# Mutating a minibinder against 5-carboxymethyl-2-hydroxymuconate isomerase

Our target is 5-carboxymethyl-2-hydroxymuconate isomerase from Streptomycetaceae.

Here is the target sequence: MPHTTVEYSGTLAEALDRPAFGKALHEALVTVAGGRADGCKTRFVRHDDLYIADGSPDRAMVHVEIALLSGRTPEVKRALTEAVLAALRENTAPTPRLEVQFSVDLRDLDRESYARHEEPRTAS

And here is our starting minibinder, 68 residues long: MTEEEVKEIIKQILAGLIVEILKARAALKDIKNNPAVGGEIKEEIESARQTLLKIKDASVATTYELSQ

Structure prediction before any mutation:
Amino acid sequence: MPHTTVEYSGTLAEALDRPAFGKALHEALVTVAGGRADGCKTRFVRHDDLYIADGSPDRAMVHVEIALLSGRTPEVKRALTEAVLAALRENTAPTPRLEVQFSVDLRDLDRESYARHEEPRTAS
Amino acid sequence: MTEEEVKEIIKQILAGLIVEILKARAALKDIKNNPAVGGEIKEEIESARQTLLKIKDASVATTYELSQ
């Protein structure tokens, strides 16, 4: 059920290994935060029109926003964001000509109002 | 203690280990990439990082098994 959005500078499109990060991210969601593996959904959003800090073209960013059902302790939430930040750095190749800012944030989904349905595949 | 309580305790221990392994791998990557570090030391660092990765992967797999 965790929903994750990864927003990244287009200048990082080759450096950020999106499949490898997605795998590592979902592993952290399950192992650190107790999420269900088959419910994790991650979307990658490329941005080519950015103004970062002083606007220098040598600045780039990756921002990860994780939405989880409420109920986890602050300690678990901090451990998760630290693990995800480490995974993000691991799966981003060096870019010596860019100053890259990485960030991970987490917000609660309202457990009492969250709804979902899964439509099974019926054709083989 | 119930079987389910034991499984949850084990998963909590593994979660802590996975976090520390990921942090250690990142710190070692920074050291490996320092220009002052020679090639033999870089290889030893990368060997250590790969050992940590294997331990992390095993910990993840065990967590998945206990969650079934």

Every structure and outcome that follows is a computed prediction, with no experiment behind it.

1. With Lys23→Tyr, this binder is predicted to grip the target worse than the starting design. Lys23, on the binder's first helix, forms a salt bridge with the target's Glu82. Tyrosine has no positive charge to offer, and the mutant cannot be placed on the target with confidence. We can infer that the charge pairing matters, and the starting design remains our running best.

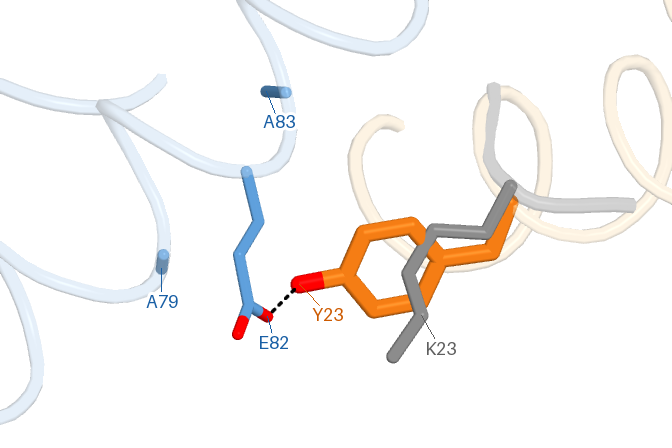
Lys23→Tyr is shown with the old side chain in gray, the new one in orange, and the target's Ala79, Glu82 and Ala83 in blue. Dashes in these pictures mark polar contacts in a single prediction; some don't hold up in repeat predictions, and the text doesn't count them.

2. The likely effect of Val6→Ala/Thr63→Val is that predicted binding gets much stronger. Binder position 6, on the first helix, has no lasting contact before or after. Position 63, on the second helix, rests against the target's Thr31 either way, but valine replaces a hydroxyl with a methyl, which may suit the nonpolar side of Thr31. Elsewhere, the binder's Ala26 now meets the target's Ala86 and Arg89, and its Asn33 reaches the target's Pro94. We cannot divide the credit between the mutations, and we carry both forward.

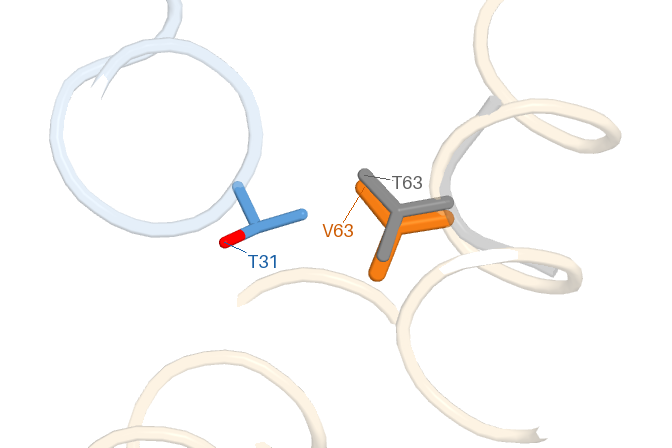
Thr63→Val is shown beside the target's Thr31.

3. The Val19→Ser/Tyr64→Gln mutant's computed affinity for the target decreases. On the binder's first helix, Val19 lies against the target's Val32 and Ala83; serine instead touches the target's Ala79 and hydrogen-bonds to its backbone. On the second helix, Tyr64 covers the target's Val30 and Thr31, whereas glutamine finds no stable partner. Nearby contacts shift too, bringing the binder's Glu20 near the target's like-charged Glu82. Lost nonpolar packing is a plausible cause, though we cannot assign it to one mutation. We keep neither.

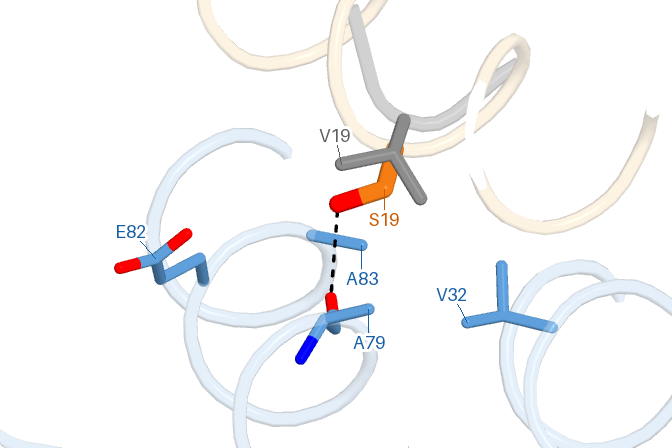
Val19→Ser is shown with the target's Val32, Ala79, Glu82 and Ala83.

4. Carrying Ile21→Val, the binder is expected to bind worse than the running best. Neither side chain at this first-helix position steadily touches the target. Yet the binder's Ala26 loses the target's Arg89, and its Asn33 loses the target's Pro94. The effect may be indirect, since contacts at position 21 do not explain it. Isoleucine stays.

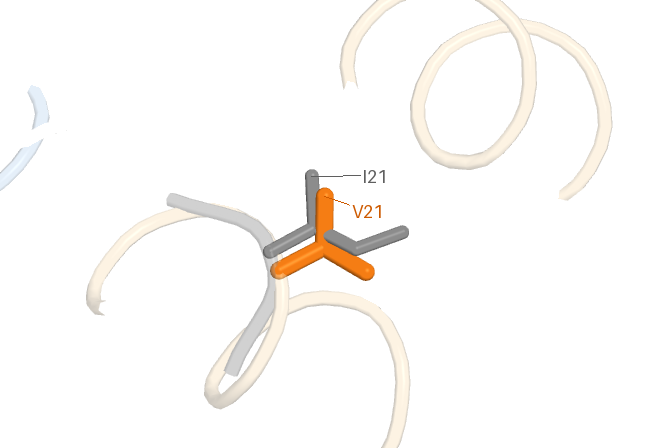
Ile21→Val is shown, with no target residue near enough to draw.

5. With Pro35→Gly, the binder may well bind the target much as before, going by the prediction. This position lies in a binder loop, and neither the rigid proline nor the flexible glycine engages the target. The binder's Tyr64 slips off the target's Thr31 at no apparent cost. The running best keeps its proline.

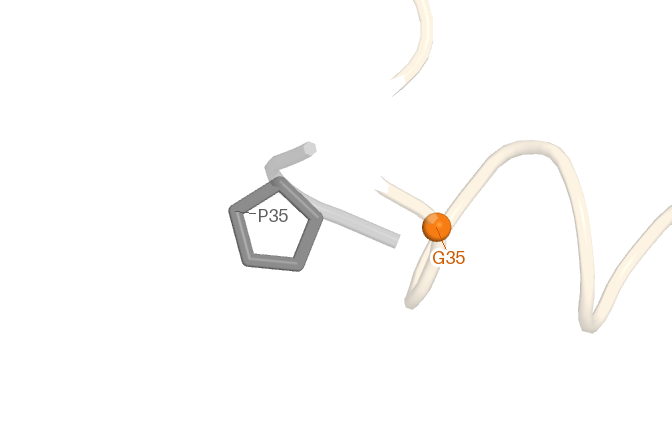
Pro35→Gly is shown with the old binder laid onto the new pose and no target residue close enough to draw.

6. The Ile41→Met mutation is predicted to leave this binder about as able to bind the target as it was. Here we exchange one hydrophobic side chain for another on the second helix, and neither makes a persistent contact with the target. We stay with isoleucine.

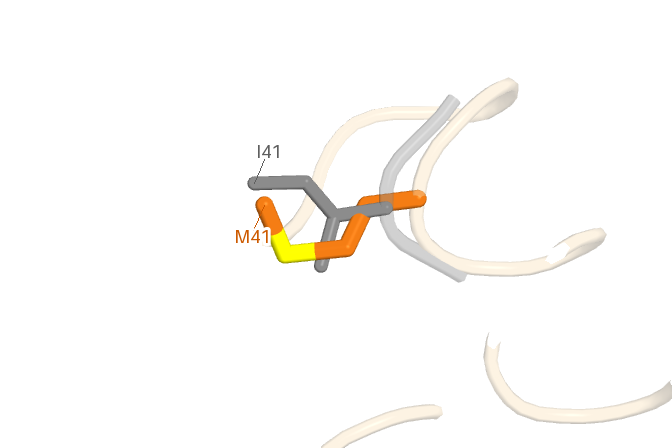
Ile41→Met is shown, with no target residue within drawing range.

7. With Val19→Tyr/Ala26→Tyr, this binder is modelled as gripping the target far worse. In the running best, both of these small first-helix residues sit close against the target, Val19 on its Val32 and Ala83, and Ala26 on its Ala86 and Arg89. With the tyrosines, no reliable bound arrangement emerges. The rings probably need more room than is available, although this pair cannot tell us which position is responsible. We drop both.

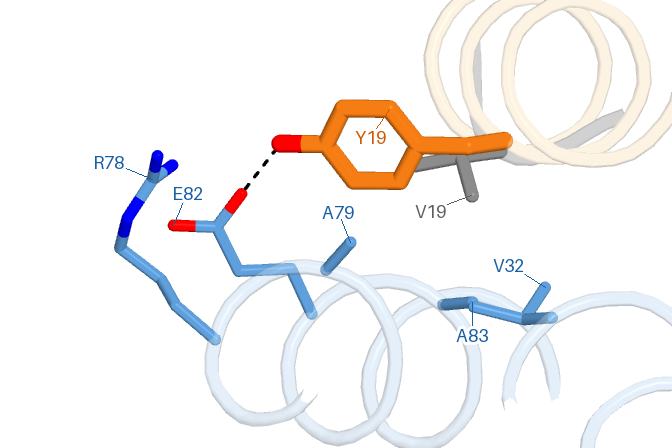
Val19→Tyr is shown among the target's Val32, Arg78, Ala79, Glu82 and Ala83.

8. The likely effect of Asp30→Ile is that computed binding gets neither stronger nor weaker. Asp30, on the binder's first helix, makes a salt bridge with the target's Arg89, which isoleucine only grazes. The binder's Tyr64 also loses the target's Thr31. So this salt bridge seems dispensable, perhaps because water competes well for its charges. With nothing gained, we keep aspartate.

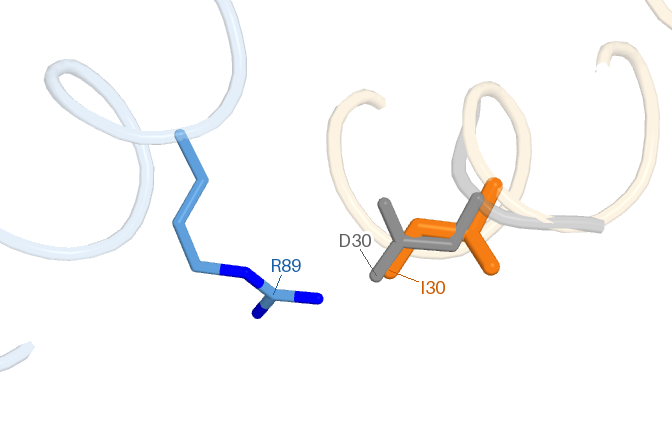
Asp30→Ile is shown next to the target's Arg89.

9. The Val19→Met mutant's predicted affinity for the target decreases sharply. The binder's valine fits against the target's Val32 and Ala83, but with methionine we get no trustworthy placement to inspect. Methionine is hydrophobic too, so that property alone appears insufficient. Together with the paired mutants carrying serine or tyrosine here, this suggests a site that needs something both compact and nonpolar. Valine stays.

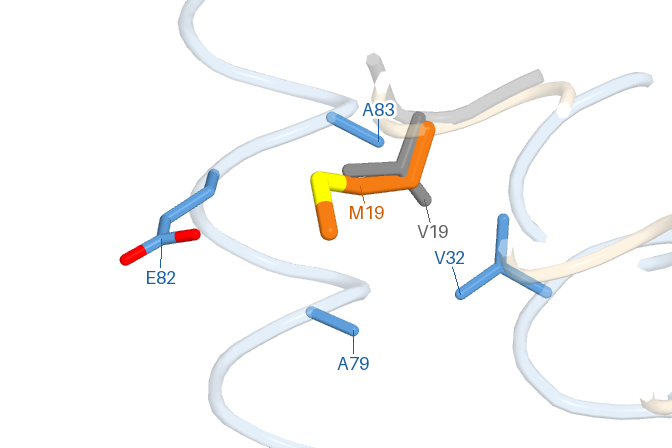
Val19→Met is shown with the target's Val32, Ala79, Glu82 and Ala83.

10. Carrying Ile18→Leu/Val60→Ile, the binder is predicted to bind worse than the running best. Position 18, on its first helix, still leans on the target's Thr31, and position 60, on its second, still meets the target's Glu27 and Thr31. The binder's Tyr64 loses its contact with Thr31, but we have seen that happen without a penalty. The contacts therefore do not explain this result, and neither mutation goes forward.

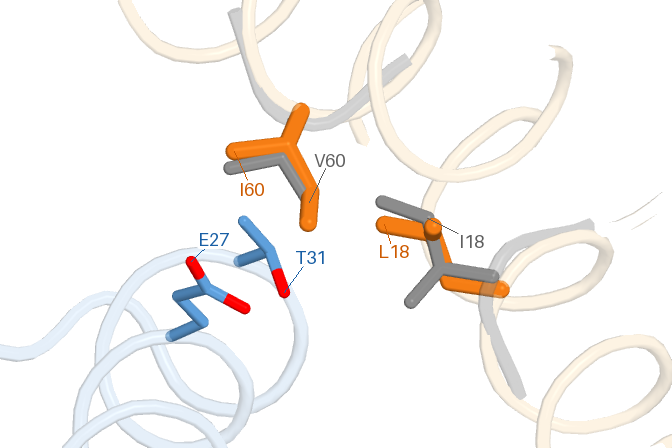
Ile18→Leu/Val60→Ile is shown with the target's Glu27 and Thr31.

11. With Ala26→Arg, the binder may well bind the target far less avidly, according to the prediction. The binder's alanine tucks against the target's Ala86 and Arg89. Arginine still touches Arg89, but sets one positive charge beside another. The binder's Lys29 also stops packing against the target's Glu90, and its Asn33 leaves the target's Pro94. Repulsion and bulk probably both contribute, and we set this mutant aside.

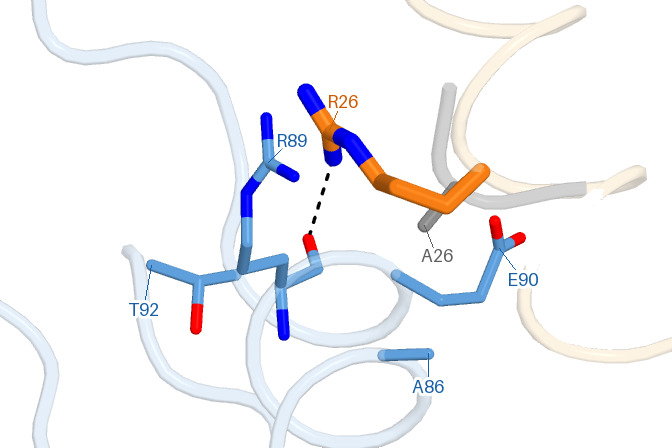
Ala26→Arg is shown with the target's Ala86, Arg89, Glu90 and Thr92.

12. The Leu22→Met mutation is expected to leave this binder better able to bind the target. Leu22, on the binder's first helix, contacts the target's Ala83. Methionine holds that contact and extends to Ala87, one turn along the same target helix. Alanines leave room on a helix surface, and a longer, unbranched side chain can plausibly settle into it. Met22 joins the running best.

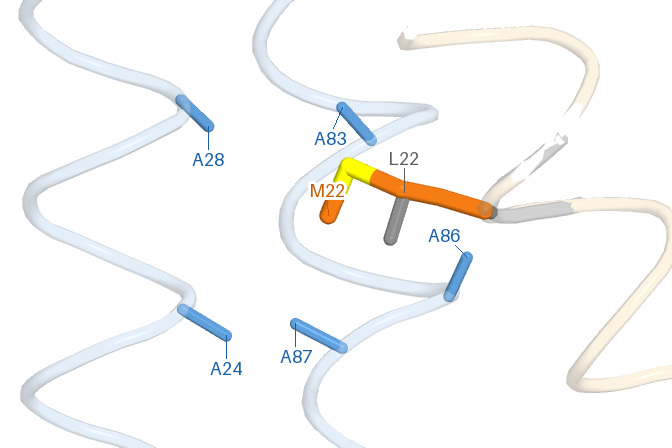
Leu22→Met is shown among the target's Ala24, Ala28, Ala83, Ala86 and Ala87.

13. With Arg25→Tyr, this binder is predicted to grip the target much worse. Arg25, on the binder's first helix, forms a salt bridge with the target's Glu90; tyrosine lies against that glutamate without matching its charge. The binder's Ala26 also shifts from the target's Arg89 to Glu90, and its Asn33 loses the target's Pro94. Packing appears to be a poor substitute for this charge pair, so we retain arginine.

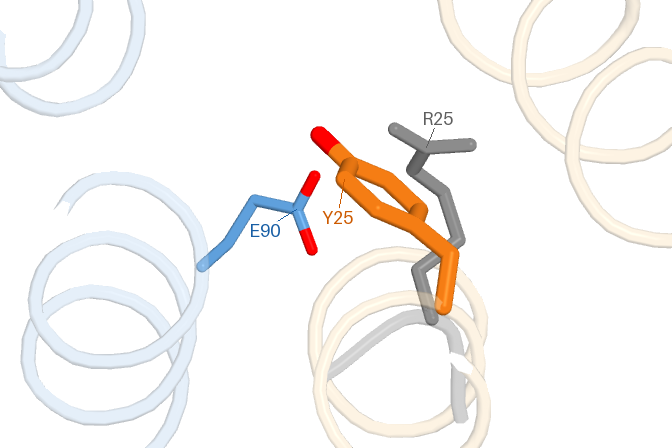
Arg25→Tyr is shown beside the target's Glu90.

14. The likely effect of Ala26→Gly is that modelled binding gets much weaker. Without its methyl group, this binder position gives up the target's Ala86 and Arg89 and only brushes Glu90. Its neighbours rearrange: Met22 and Lys29 pick up contacts, but Val19 loses the target's Ala83 and Lys29 loses the target's Glu90. Glycine probably leaves a gap, and it may also loosen the helix. We do not keep it.

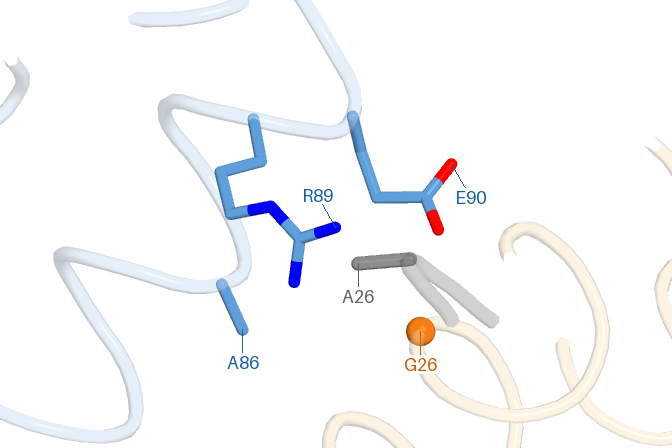
Ala26→Gly is shown with the target's Ala86, Arg89 and Glu90.

15. The Ala26→Val mutant's computed affinity for the target increases. Valine preserves alanine's contacts with the target's Ala86 and Arg89 and also reaches Glu90. The binder's Lys29 gains a hydrogen bond to the backbone of the target's Arg89. Its Asn33 lets go of the target's Pro94, so that contact seems inessential. Valine apparently fills the space more fully without crowding it, and it enters the running best.

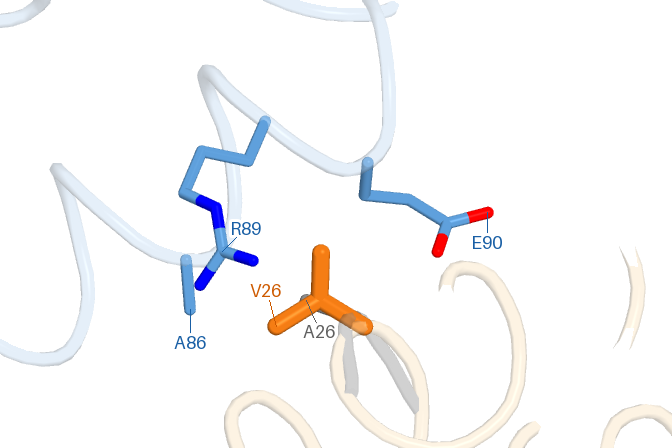
Ala26→Val is shown with the target's Ala86, Arg89 and Glu90.

16. Carrying Met22→Phe/Val26→His, the binder is expected to bind far worse than the running best. Phenylalanine keeps methionine's contacts with the target's Ala83 and Ala87 and adds the target's Ala24 and Ala28. Histidine stays on the target's Ala86 and Arg89 and hydrogen-bonds to the latter, but loses Glu90. Meanwhile, the binder's Lys29 loses its hydrogen bonds to the target backbone at Arg89 and Thr92. Either ring, or both, may prop the surfaces apart despite the new contacts. We take neither forward.

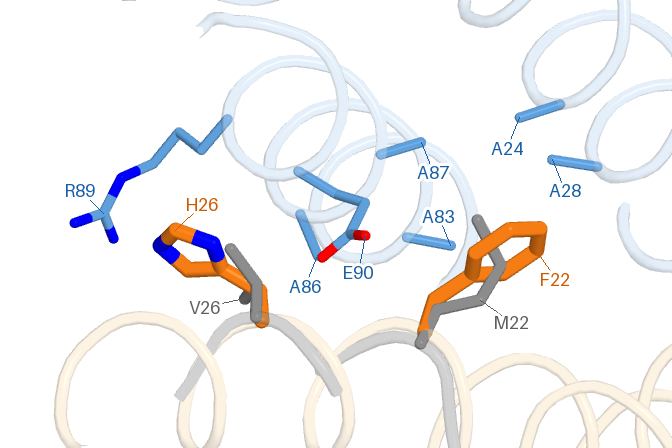
Met22→Phe/Val26→His is shown with the target's Ala24, Ala28, Ala83, Ala86, Ala87, Arg89 and Glu90.

17. With Val26→Tyr, the prediction is that the binder may well bind the target far less avidly. Like valine, tyrosine touches the target's Arg89 and Glu90, but it misses Ala86. The binder's Met22 comes off the target's Ala87, and its Lys29 again loses the target backbone at Arg89 and Thr92. This time position 26 changes alone, which supports the idea that excess bulk here displaces the neighbours. Valine remains.

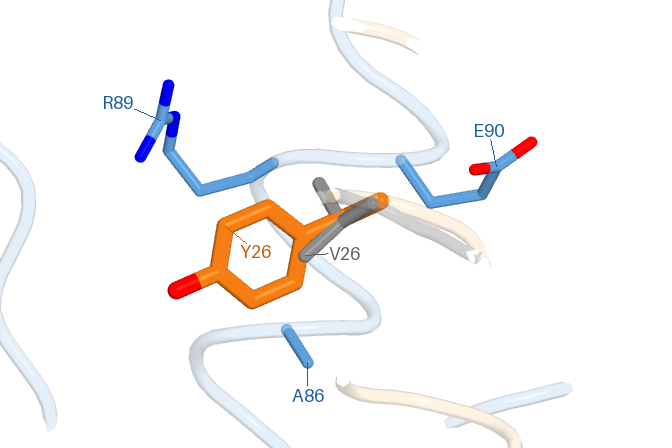
Val26→Tyr is shown with the target's Ala86, Arg89 and Glu90.

18. The Lys29→Glu mutation is predicted to leave this binder much less able to bind the target. Lys29, on the binder's first helix, rests against the target's Glu90 and hydrogen-bonds to the target backbone at Arg89, Glu90 and Thr92. Glutamate holds no stable contact, and the binder's Val19 also loses the target's Ala83. A target helix ends here, and its exposed carbonyl oxygens would plausibly welcome a positive hydrogen-bond donor and repel a carboxylate. We keep lysine.

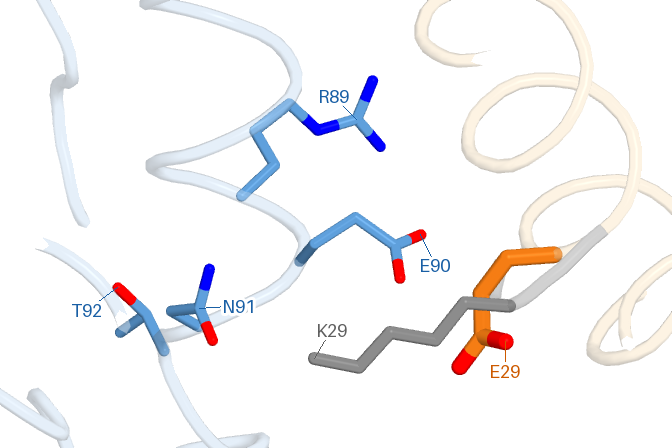
Lys29→Glu is shown with the target's Arg89, Glu90, Asn91 and Thr92.

Our best design overall therefore carries Val6→Ala/Leu22→Met/Ala26→Val/Thr63→Val. It is predicted to bind far better than the starting design, and its interface is modelled with confidence.

Here is its sequence: MTEEEAKEIIKQILAGLIVEIMKARVALKDIKNNPAVGGEIKEEIESARQTLLKIKDASVATVYELSQ

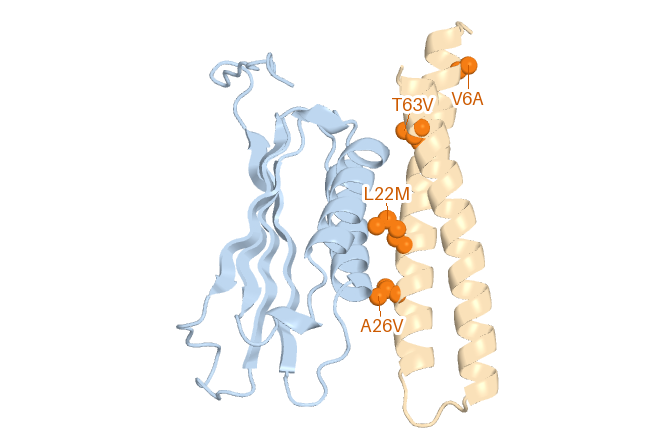
The whole final complex is shown with the target in pale blue, the binder in pale orange, and the side chains that differ from the start as orange spheres.

So what does this target want from a binder? Along the binder's first helix, the predictions favor nonpolar side chains of closely matched size. That means a compact valine at 19 against the target's Val32 and Ala83, a flexible methionine at 22 across its Ala83 and Ala87, and a valine at 26 against its Ala86, Arg89 and Glu90.

Around these, they favor positive charge on the binder: Lys23 for the target's Glu82, Arg25 for its Glu90, and Lys29 for its backbone at Arg89, Glu90 and Thr92. The salt bridge from the binder's Asp30 looks optional.

The binder's Ile18, Val60, Val63 and Tyr64 cover the target helix bearing Glu27, Val30 and Thr31. The predictions lean toward these hydrophobic residues, though each position is only ever changed alongside another. The binder's Arg49 and Lys56 pair with the target's Glu90 and Glu27 respectively, but their importance is untested.

Finally, the predictions argue against long or bulky side chains at binder position 19, against glycine, arginine or an aromatic ring at 26, against trimming Ile21 to valine, and against giving up the positive charge at 23, 25 or 29.